# Fitting a minibinder to a YlbF family regulator

How does a small protein cover a surface where oily and charged side chains lie side by side? That is the problem posed by this site on a YlbF family regulator from Halanaerobium. Its helices expose phenylalanines, leucines and methionines among glutamates, glutamines and arginines, and any polar group that a binder hides from water needs a new partner.

Target sequence: MSKISEKAQELGQLLINSEEYLKMEKAEESLENDEKAVEMLNNFEEKQQEFANDRSNQELRTELQSLQKEMLKNDKINNYFQTQQQFGKLMDTINHEISHILNPDQGCCSSDEGCCS

Starting binder, 80 residues: SSRILRFLISMLLFQLQISDDEEEERSILKQLQFAVERVKSKDKKARLEKIVPFRFRAVDSGDREEFDFWVKVMNEVAEQ

Folding the sequences together gives this model.
Amino acid sequence: MSKISEKAQELGQLLINSEEYLKMEKAEESLENDEKAVEMLNNFEEKQQEFANDRSNQELRTELQSLQKEMLKNDKINNYFQTQQQFGKLMDTINHEISHILNPDQGCCSSDEGCCS
Amino acid sequence: SSRILRFLISMLLFQLQISDDEEEERSILKQLQFAVERVKSKDKKARLEKIVPFRFRAVDSGDREEFDFWVKVMNEVAEQ
């Protein structure tokens, strides 16, 4: 096993033990045990698959948009998606740090004060 | 669970299909990439991971037909 691979495994273990990941797992469990919420998700998935095969169907599009809004009013569904977004931000931060190292001549224009001039 | 993660992916794919803003599409694709990382089936994960980069390329090029094709493929793989 390479040294890089060992560090990647260590990072993976930190991620699954992170506050963000644990909150996501708890939210997922809470959602999965709510039969009413799961029924809404099943209905959305069925119609989304129909829409994927018939993308010009405006009635399905409107129906799915309405279902999405209704689902996000459910506290457990909304909480689950919020935990997904928070974990996604953590992952984006990690990828950004790695990308910055890999591309050191990316420029300084993200600074507040005219770096690189 | 696999079931809830599948619903998340389905929701993200819908949001991607109806989006007409390139920055929004990139944000959704990043979220989709992270969701795919957590797919437990090695075969499904590998198939989805191969598709995600082509979706980023389709957004960059503005090729809506290629974009729509890969959305359909991702839906089919995610359903399994």
């Amino acid at each position: 096993m390479s040294k890089i691979s060992e560090k990647a495994q260590e990072l993976g273990q930190l991620l699954i033990n992170s506050e963000e990941y644990l909150k996501m797992e708890k939210a997922e469990e809470s959602l999965e045990n709510d039969e009413k919420a799961v029924e809404m998700l099943n209905n959305f998935e069925e119609k989304q698959q129909e829409f994927a095969n018939d993308r010009s169907n405006q009635e399905l599009r409107t129906e799915l948009q309405s279902l999405q809004k209704e689902m996000l009013k459910n506290d457990k569904i909304n909480n689950y998606f919020q935990t997904q977004q928070q974990f996604g931000k953590l992952m984006d931060t990690i990828n950004h740090e790695i990308s910055h190292i890999l591309n050191p001549d990316q420029g300084c224009c993200s600074s507040d004060e005219g770096c690189c001039s | 669970s696999s079931r809830i993660l599948r619903f998340l992916i389905s929701m993200l794919l819908f949001q991607l299909q109806i989006s007409d803003d390139e920055e929004e599409e990139r944000s959704i694709l990043k979220q989709l990439q992270f969701a795919v990382e957590r797919v437990k089936s090695k075969d499904k994960k590998a198939r989805l991971e191969k598709i995600v980069p082509f979706r980023f390329r389709a957004v960059d090029s503005g090729d809506r037909e290629e974009f729509d094709f890969w959305v359909k493929v991702m839906n089919e793989v995610a359903e399994q």

Nothing here is measured: both the structures and the effects on binding are computed predictions.

The binder's helix 1 supplies most of the starting interface, running from target Glu32 to target Arg61, with helices 2 and 4 on its flanks. Each round applies one or more mutations to the running best, initially the starting binder, and is judged against it.

## The target's Tyr80 and Phe81 patch

Round 1. What effect does L8Y have on the binder's affinity for the target?

Prediction: Affinity increases. In helix 1, binder Tyr8 rests against target Tyr80, Phe81 and Gln84, just as the leucine did. A broad ring probably fits these aromatic neighbours better. Elsewhere, binder Ser10 picks up target Glu45, and binder Arg38 reaches target Phe87. L8Y is carried forward.

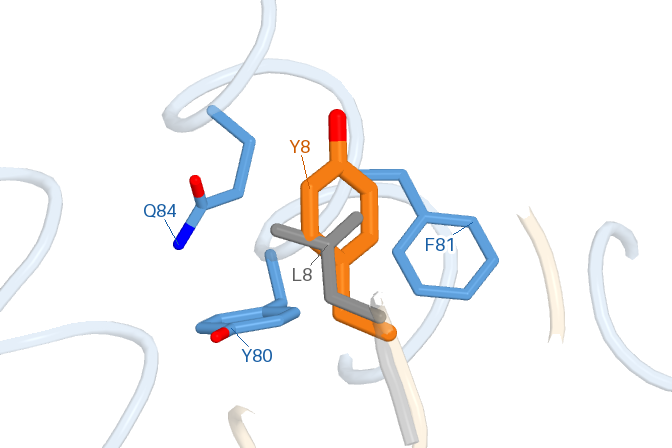
L8Y beside target Tyr80, Phe81 and Gln84, with the old side chain gray, the new one orange and target residues blue. Throughout, dashed lines are the polar contacts of just the one model drawn; the text follows the consensus of the predictions, so the two can differ.

Round 2. Say we engineer F7A/Y8Q/K72I into the binder. Gain, loss, or no real change in binding?

Prediction: A large loss. Binder Phe7 spans target Leu41, Asn42 and Glu45, whereas alanine reaches only Leu41. Binder Gln8 hydrogen-bonds to target Gln84 but lets go of Tyr80, and position 72 in helix 4 loses a glancing contact with target Arg55. The missing rings are the likely cause, though their effects are not separated here. The mutations are dropped.

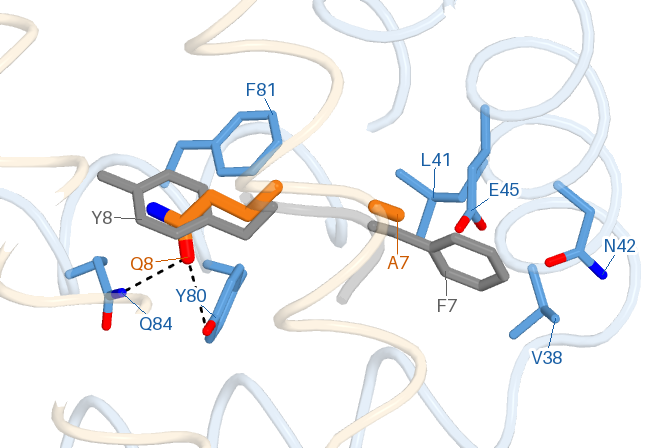
Y8Q and F7A with target Leu41, Asn42, Glu45, Tyr80, Phe81 and Gln84.

Round 3. Does S10A/M11Y/R38Q reduce the binder's affinity?

Prediction: No, affinity seems to increase. Binder Ala10 stays against target Glu45 without serine's hydrogen bond to Gln48. Binder Tyr11 keeps target Gln68 and Phe81 but leaves Leu72, while Gln38 in binder helix 2 keeps target Met24 and Gln84 but leaves Phe87. A new hydrogen bond from binder Gln15 to target Gln68 may help, as may a ring beside Phe81, but no single mutation can take the credit. All three join the running best.

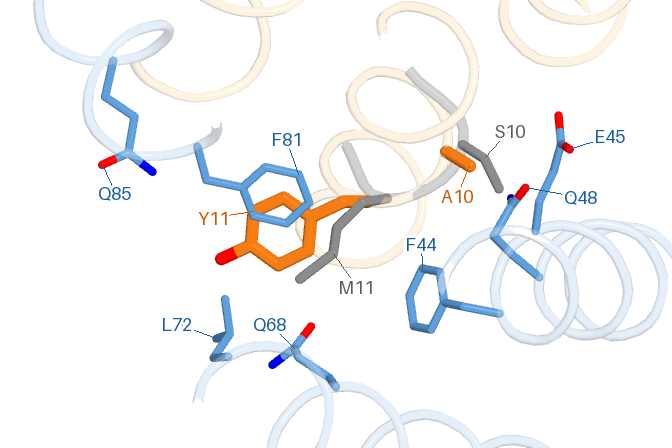
M11Y and S10A with target Glu45, Gln48, Gln68, Leu72 and Phe81.

## Binder helix 3 and the edge at target Arg61

Round 4. Is there any binding benefit from R55M?

Prediction: Yes, a large one. Binder position 55 lies in helix 3, where neither arginine nor methionine makes lasting contact with the target. Binder Gln17 does come to lean on the target's own Arg55, but the contacts do not explain so large a gain. An indirect effect on the binder's fold is possible. R55M is kept.

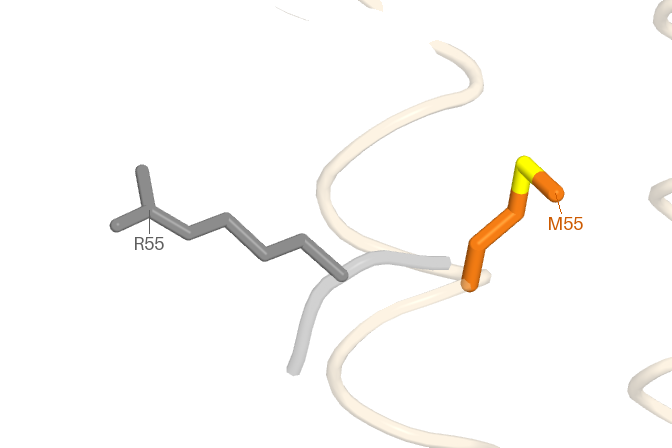
R55M, with the old binder laid onto the new pose and no target residue near enough to draw.

Round 5. What happens to binding if we go with I18E?

Prediction: It is roughly unchanged. Toward the end of helix 1, binder Ile18 lies against target Arg61. Glutamate keeps that contact, adding a salt bridge to it and a hydrogen bond to target Gln65, while binder Gln15 loses its bond to target Gln68. The new pairings may only repay the cost of drawing a charge out of water. Ile18 stays.

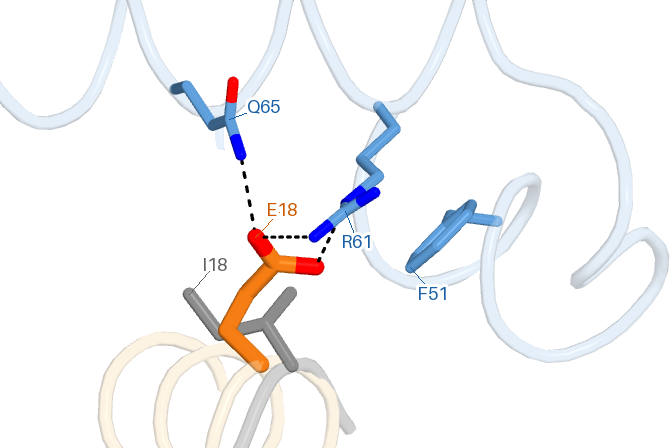
I18E with target Phe51, Arg61 and Gln65.

Round 6. Is binding lower or higher after I18E/E23D/K72R?

Prediction: Neither; essentially the same. Binder Glu18 repeats the exchange of bonds seen in round 5. Position 23 in helix 2 stays clear of the target, and binder Arg72 settles onto target Ala52 and Asn53, which lysine only grazed. Added contacts need not mean added predicted affinity, and the running best stands.

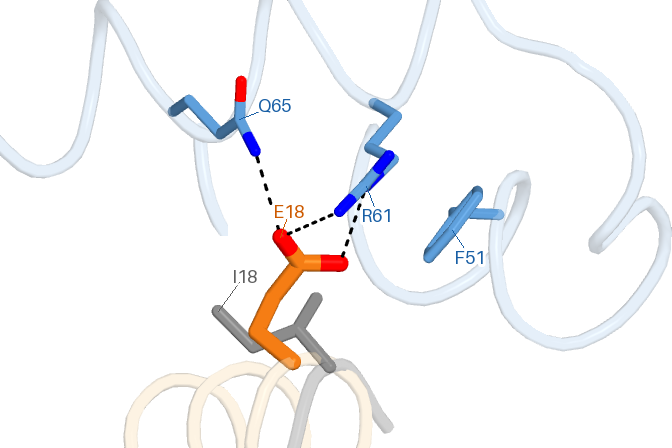
I18E in this combination, beside target Phe51, Arg61 and Gln65.

## The target's Phe44 pocket and Gln49 rim

Round 7. How does L5E/F14L/N75D affect affinity?

Prediction: Affinity decreases. Binder Phe14, in helix 1, sits among target Phe44, Phe51, Leu64, Gln65 and Gln68. Leucine retains the hydrophobic partners but misses the glutamines. Binder position 5 is marginal before and after, and Asp75 in helix 4 preserves asparagine's contacts with target Gln48 and Gln49. An underfilled pocket could be responsible, but so could extra negative charge near an acidic surface. None is kept.

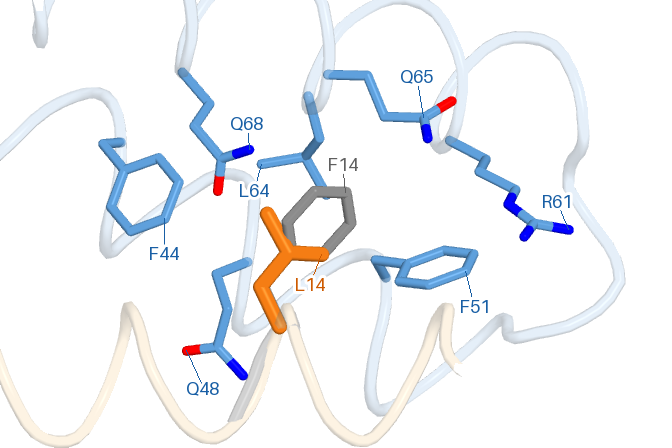
F14L among target Phe44, Phe51, Leu64, Gln65 and Gln68.

Round 8. Suppose the binder carries Y8H/F14E/K30R. Gain, loss, or no real change?

Prediction: A large loss. Binder Glu14 abandons target Phe44, Phe51 and Leu64 for a salt bridge with Arg61 and a hydrogen bond to Gln65, and the binder shifts on the target. Binder His8 retains tyrosine's partners, and Arg30 in helix 2 preserves the salt bridge to target Asp92. That makes the charge replacing a ring in a hydrophobic pocket the leading suspect. The running best is unchanged.

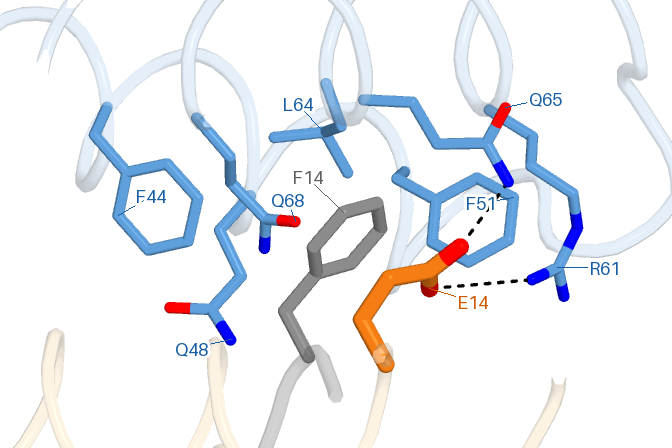
F14E with target Phe44, Phe51, Arg61, Leu64 and Gln65.

Round 9. Does E79N reduce affinity for the target?

Prediction: No, affinity seems steady. Binder Glu79, at the end of helix 4, hydrogen-bonds to target Gln49. Asparagine does the same and also rests against it, which suggests that this contact needs no charge. Glu79 remains.

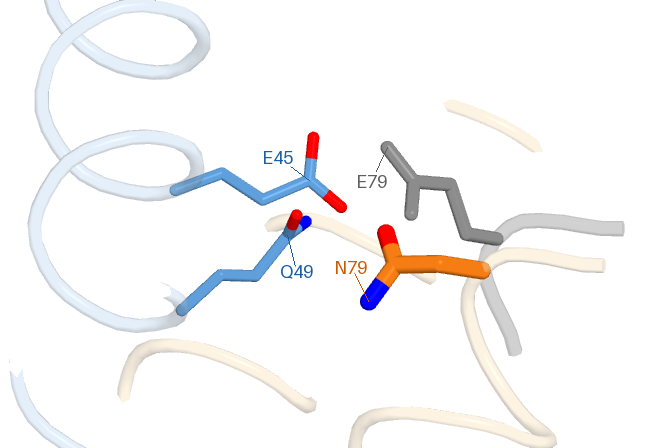
E79N beside target Glu45 and Gln49.

## The N-terminal turns of binder helix 1

Round 10. Any binding benefit from I4R/L5Y/E79N?

Prediction: None; it is a major liability. Binder Ile4 nestles among target Glu28, Leu31, Glu32 and Tyr80. Arginine makes backbone hydrogen bonds with Glu28 and Tyr80 but loses Leu31, and binder Ser1 loses its bond to target Glu32. Binder Tyr5 only brushes target Tyr80, while binder Asn79 still holds target Gln49. Since E79N alone is neutral, the harm probably comes from helix 1, most plausibly from lost hydrophobic fit at position 4. The set is discarded.

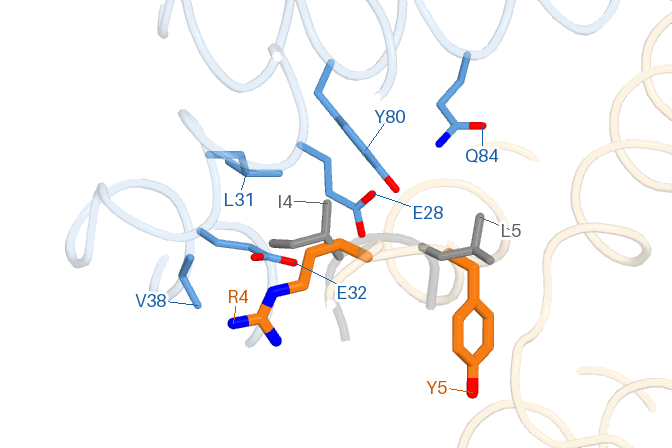
I4R and L5Y with target Glu28, Leu31, Glu32 and Tyr80.

Round 11. What happens to binding with F7G?

Prediction: It gets much weaker. Without its ring, binder position 7 only skims target Leu41 and Glu45 and loses Asn42. Neighbours suffer too: binder Arg3 loses its salt bridge to target Glu32, and binder Tyr8 leaves target Tyr80. This single mutation isolates the importance of Phe7, although glycine may both remove packing and loosen the helix. Phe7 stays.

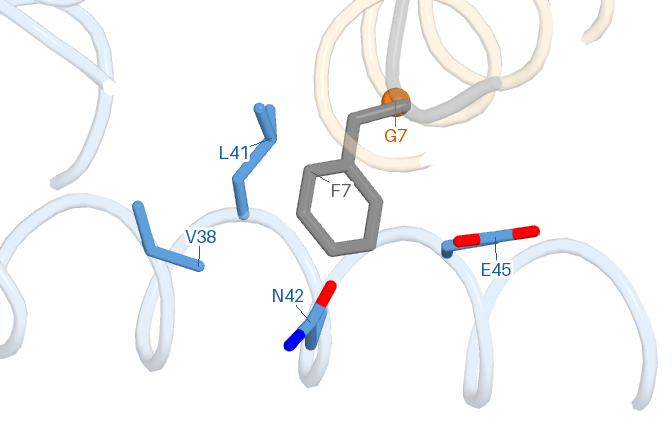
F7G with target Val38, Leu41, Asn42 and Glu45.

Round 12. Is binding lower or higher after Y8Q/I18E/Q31L?

Prediction: Much lower. Binder Gln8 still meets target Tyr80, Phe81 and Gln84, even hydrogen-bonding to Tyr80 and Gln84. Binder Glu18 again pairs with target Arg61, and Leu31 in helix 2 firms up a faint contact with target Gln85. I18E alone is neutral, and both designs with Y8Q fare badly, so polar bonds seem a poor substitute for the tyrosine ring. Q31L could also contribute. Nothing is carried forward.

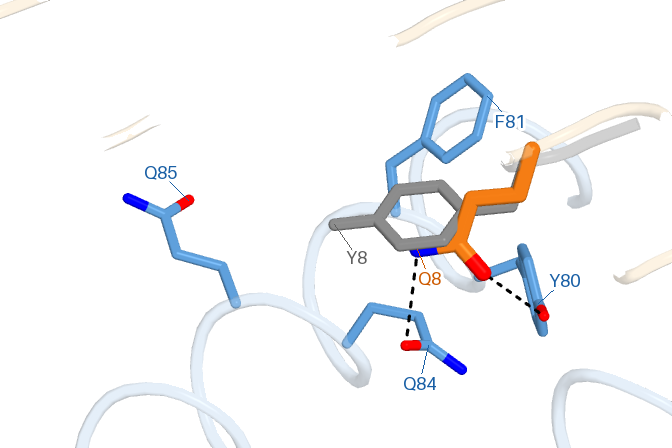
Y8Q with target Tyr80, Phe81, Gln84 and Gln85.

Round 13. What is the effect of I4H/L5E/R64L on affinity?

Prediction: Affinity decreases. Binder His4 reaches target Val38 but, like arginine, loses Leu31, and binder Ser1 gives up its bonds to target Glu28 and Glu32. Binder Glu5 remains peripheral. R64L in helix 4 removes a positive charge near target Arg55, yet any relief is outweighed. The pattern again suggests an aliphatic preference at position 4, though L5E also appears in the unfavorable round 7. The running best holds.

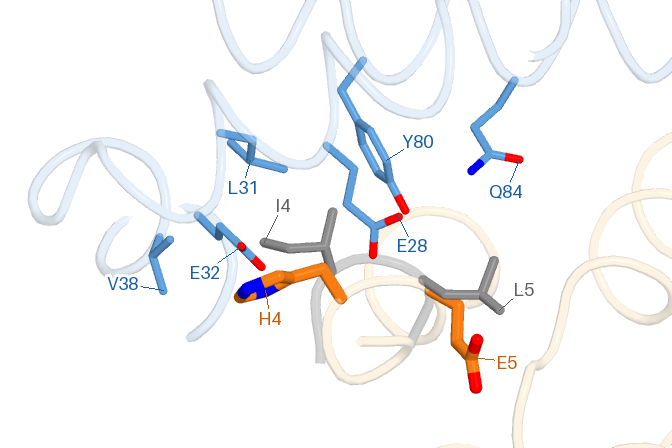
I4H and L5E with target Glu28, Leu31, Glu32, Val38 and Tyr80.

## Around target Gln48 and Phe51

Round 14. Say we introduce F14Y/K72R/E79H. Gain, loss, or no real change in binding?

Prediction: No real change. Binder Tyr14 retains target Phe44 and Leu64 but not Phe51, Gln65 or Gln68. Along helix 4, binder Arg72 lies on target Ala52 and Asn53, and binder His79 adds a hydrogen bond to target Glu45 while keeping Gln49. The pocket may tolerate another aromatic ring, or gains and losses may cancel. These mutations are not adopted.

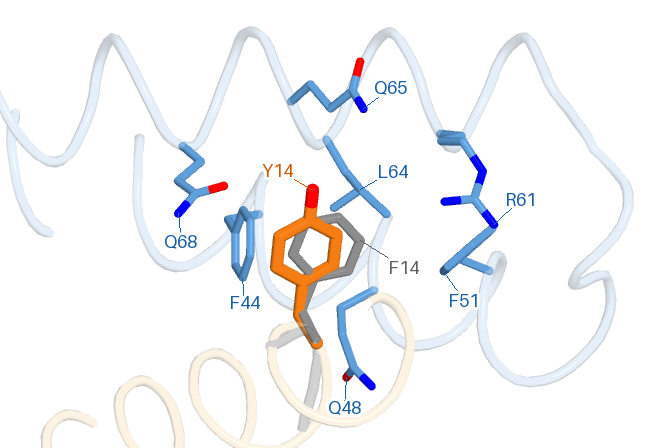
F14Y among target Phe44, Phe51, Leu64, Gln65 and Gln68.

Round 15. Does L13I reduce the binder's affinity?

Prediction: No, it appears to hold steady. Either side chain at this helix 1 position only grazes target Gln48, so the change in branching probably matters little. Binder Gln17 loses its hydrogen bond to that glutamine at no evident cost. Leu13 stays.

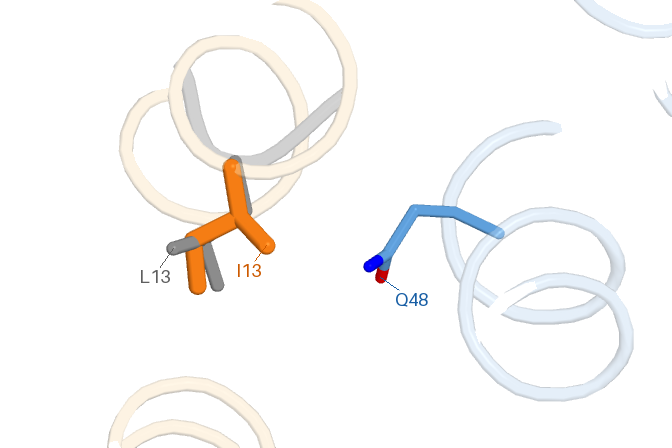
L13I beside target Gln48.

Round 16. Is there any binding benefit from Q17L/L32I/K72R?

Prediction: Yes, a benefit. In helix 1, binder Leu17 gives up glutamine's hydrogen bond to target Gln48, keeps Phe51 and Arg55, and adds Ala52. Binder Arg72 rests on target Ala52 and Asn53 and bonds to the Ala52 backbone. Position 32 in helix 2 stays off the interface, and binder Lys30 loses its salt bridge to target Asp92. Earlier combinations with K72R are neutral, so nonpolar packing by Leu17 is a plausible explanation, but no variant isolates it. All three are kept.

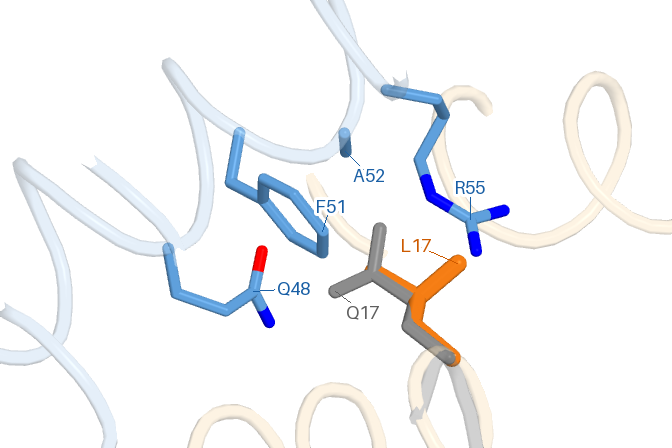
Q17L with target Gln48, Phe51, Ala52 and Arg55.

## The whole interface

The best design overall carries L8Y/S10A/M11Y/Q17L/L32I/R38Q/R55M/K72R. It is predicted to bind far better than the starting binder, and its interface is modelled with confidence.

Final sequence: SSRILRFYIAYLLFQLLISDDEEEERSILKQIQFAVEQVKSKDKKARLEKIVPFMFRAVDSGDREEFDFWVRVMNEVAEQ

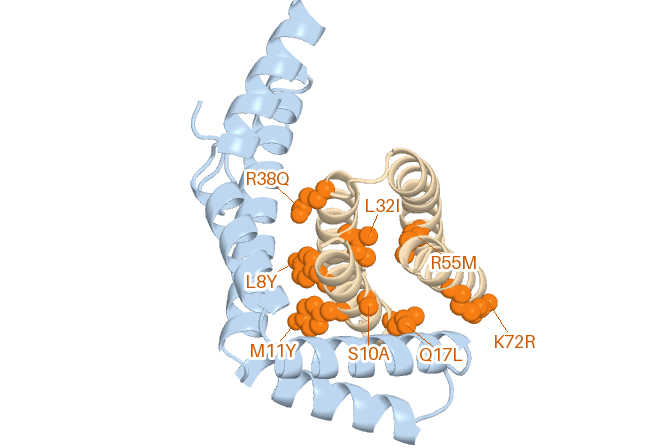
The final complex, with the target pale blue, the binder pale orange and side chains that differ from the start as orange spheres.

What does this target want from a binder? The predictions favor a hydrophobic, largely aromatic stripe along helix 1. Binder position 4 appears to suit an aliphatic side chain against target Leu31, and position 7 a phenylalanine over target Leu41. Position 8 does best with tyrosine against target Tyr80 and Phe81, and position 14 with an aromatic ring beside target Phe44 and Leu64.

Binder Ala10, Tyr11, Leu17, Ile32, Gln38 and Arg72 are favored as members of groups. Binder Met55 is favored on its own, despite lying away from the target. Around the stripe, the model pairs binder Arg3, Arg6 and Asp68 with target Glu32, Glu45 and Arg55 respectively, though no round mutates them.

The predictions argue against shrinking Phe7 and, less directly, against polar or charged replacements for Ile4, glutamine for Tyr8, or removing the ring of Phe14. An extra salt bridge at binder position 18 brings no predicted gain, and designs that trade the stripe's packing for polar bonds fare worse.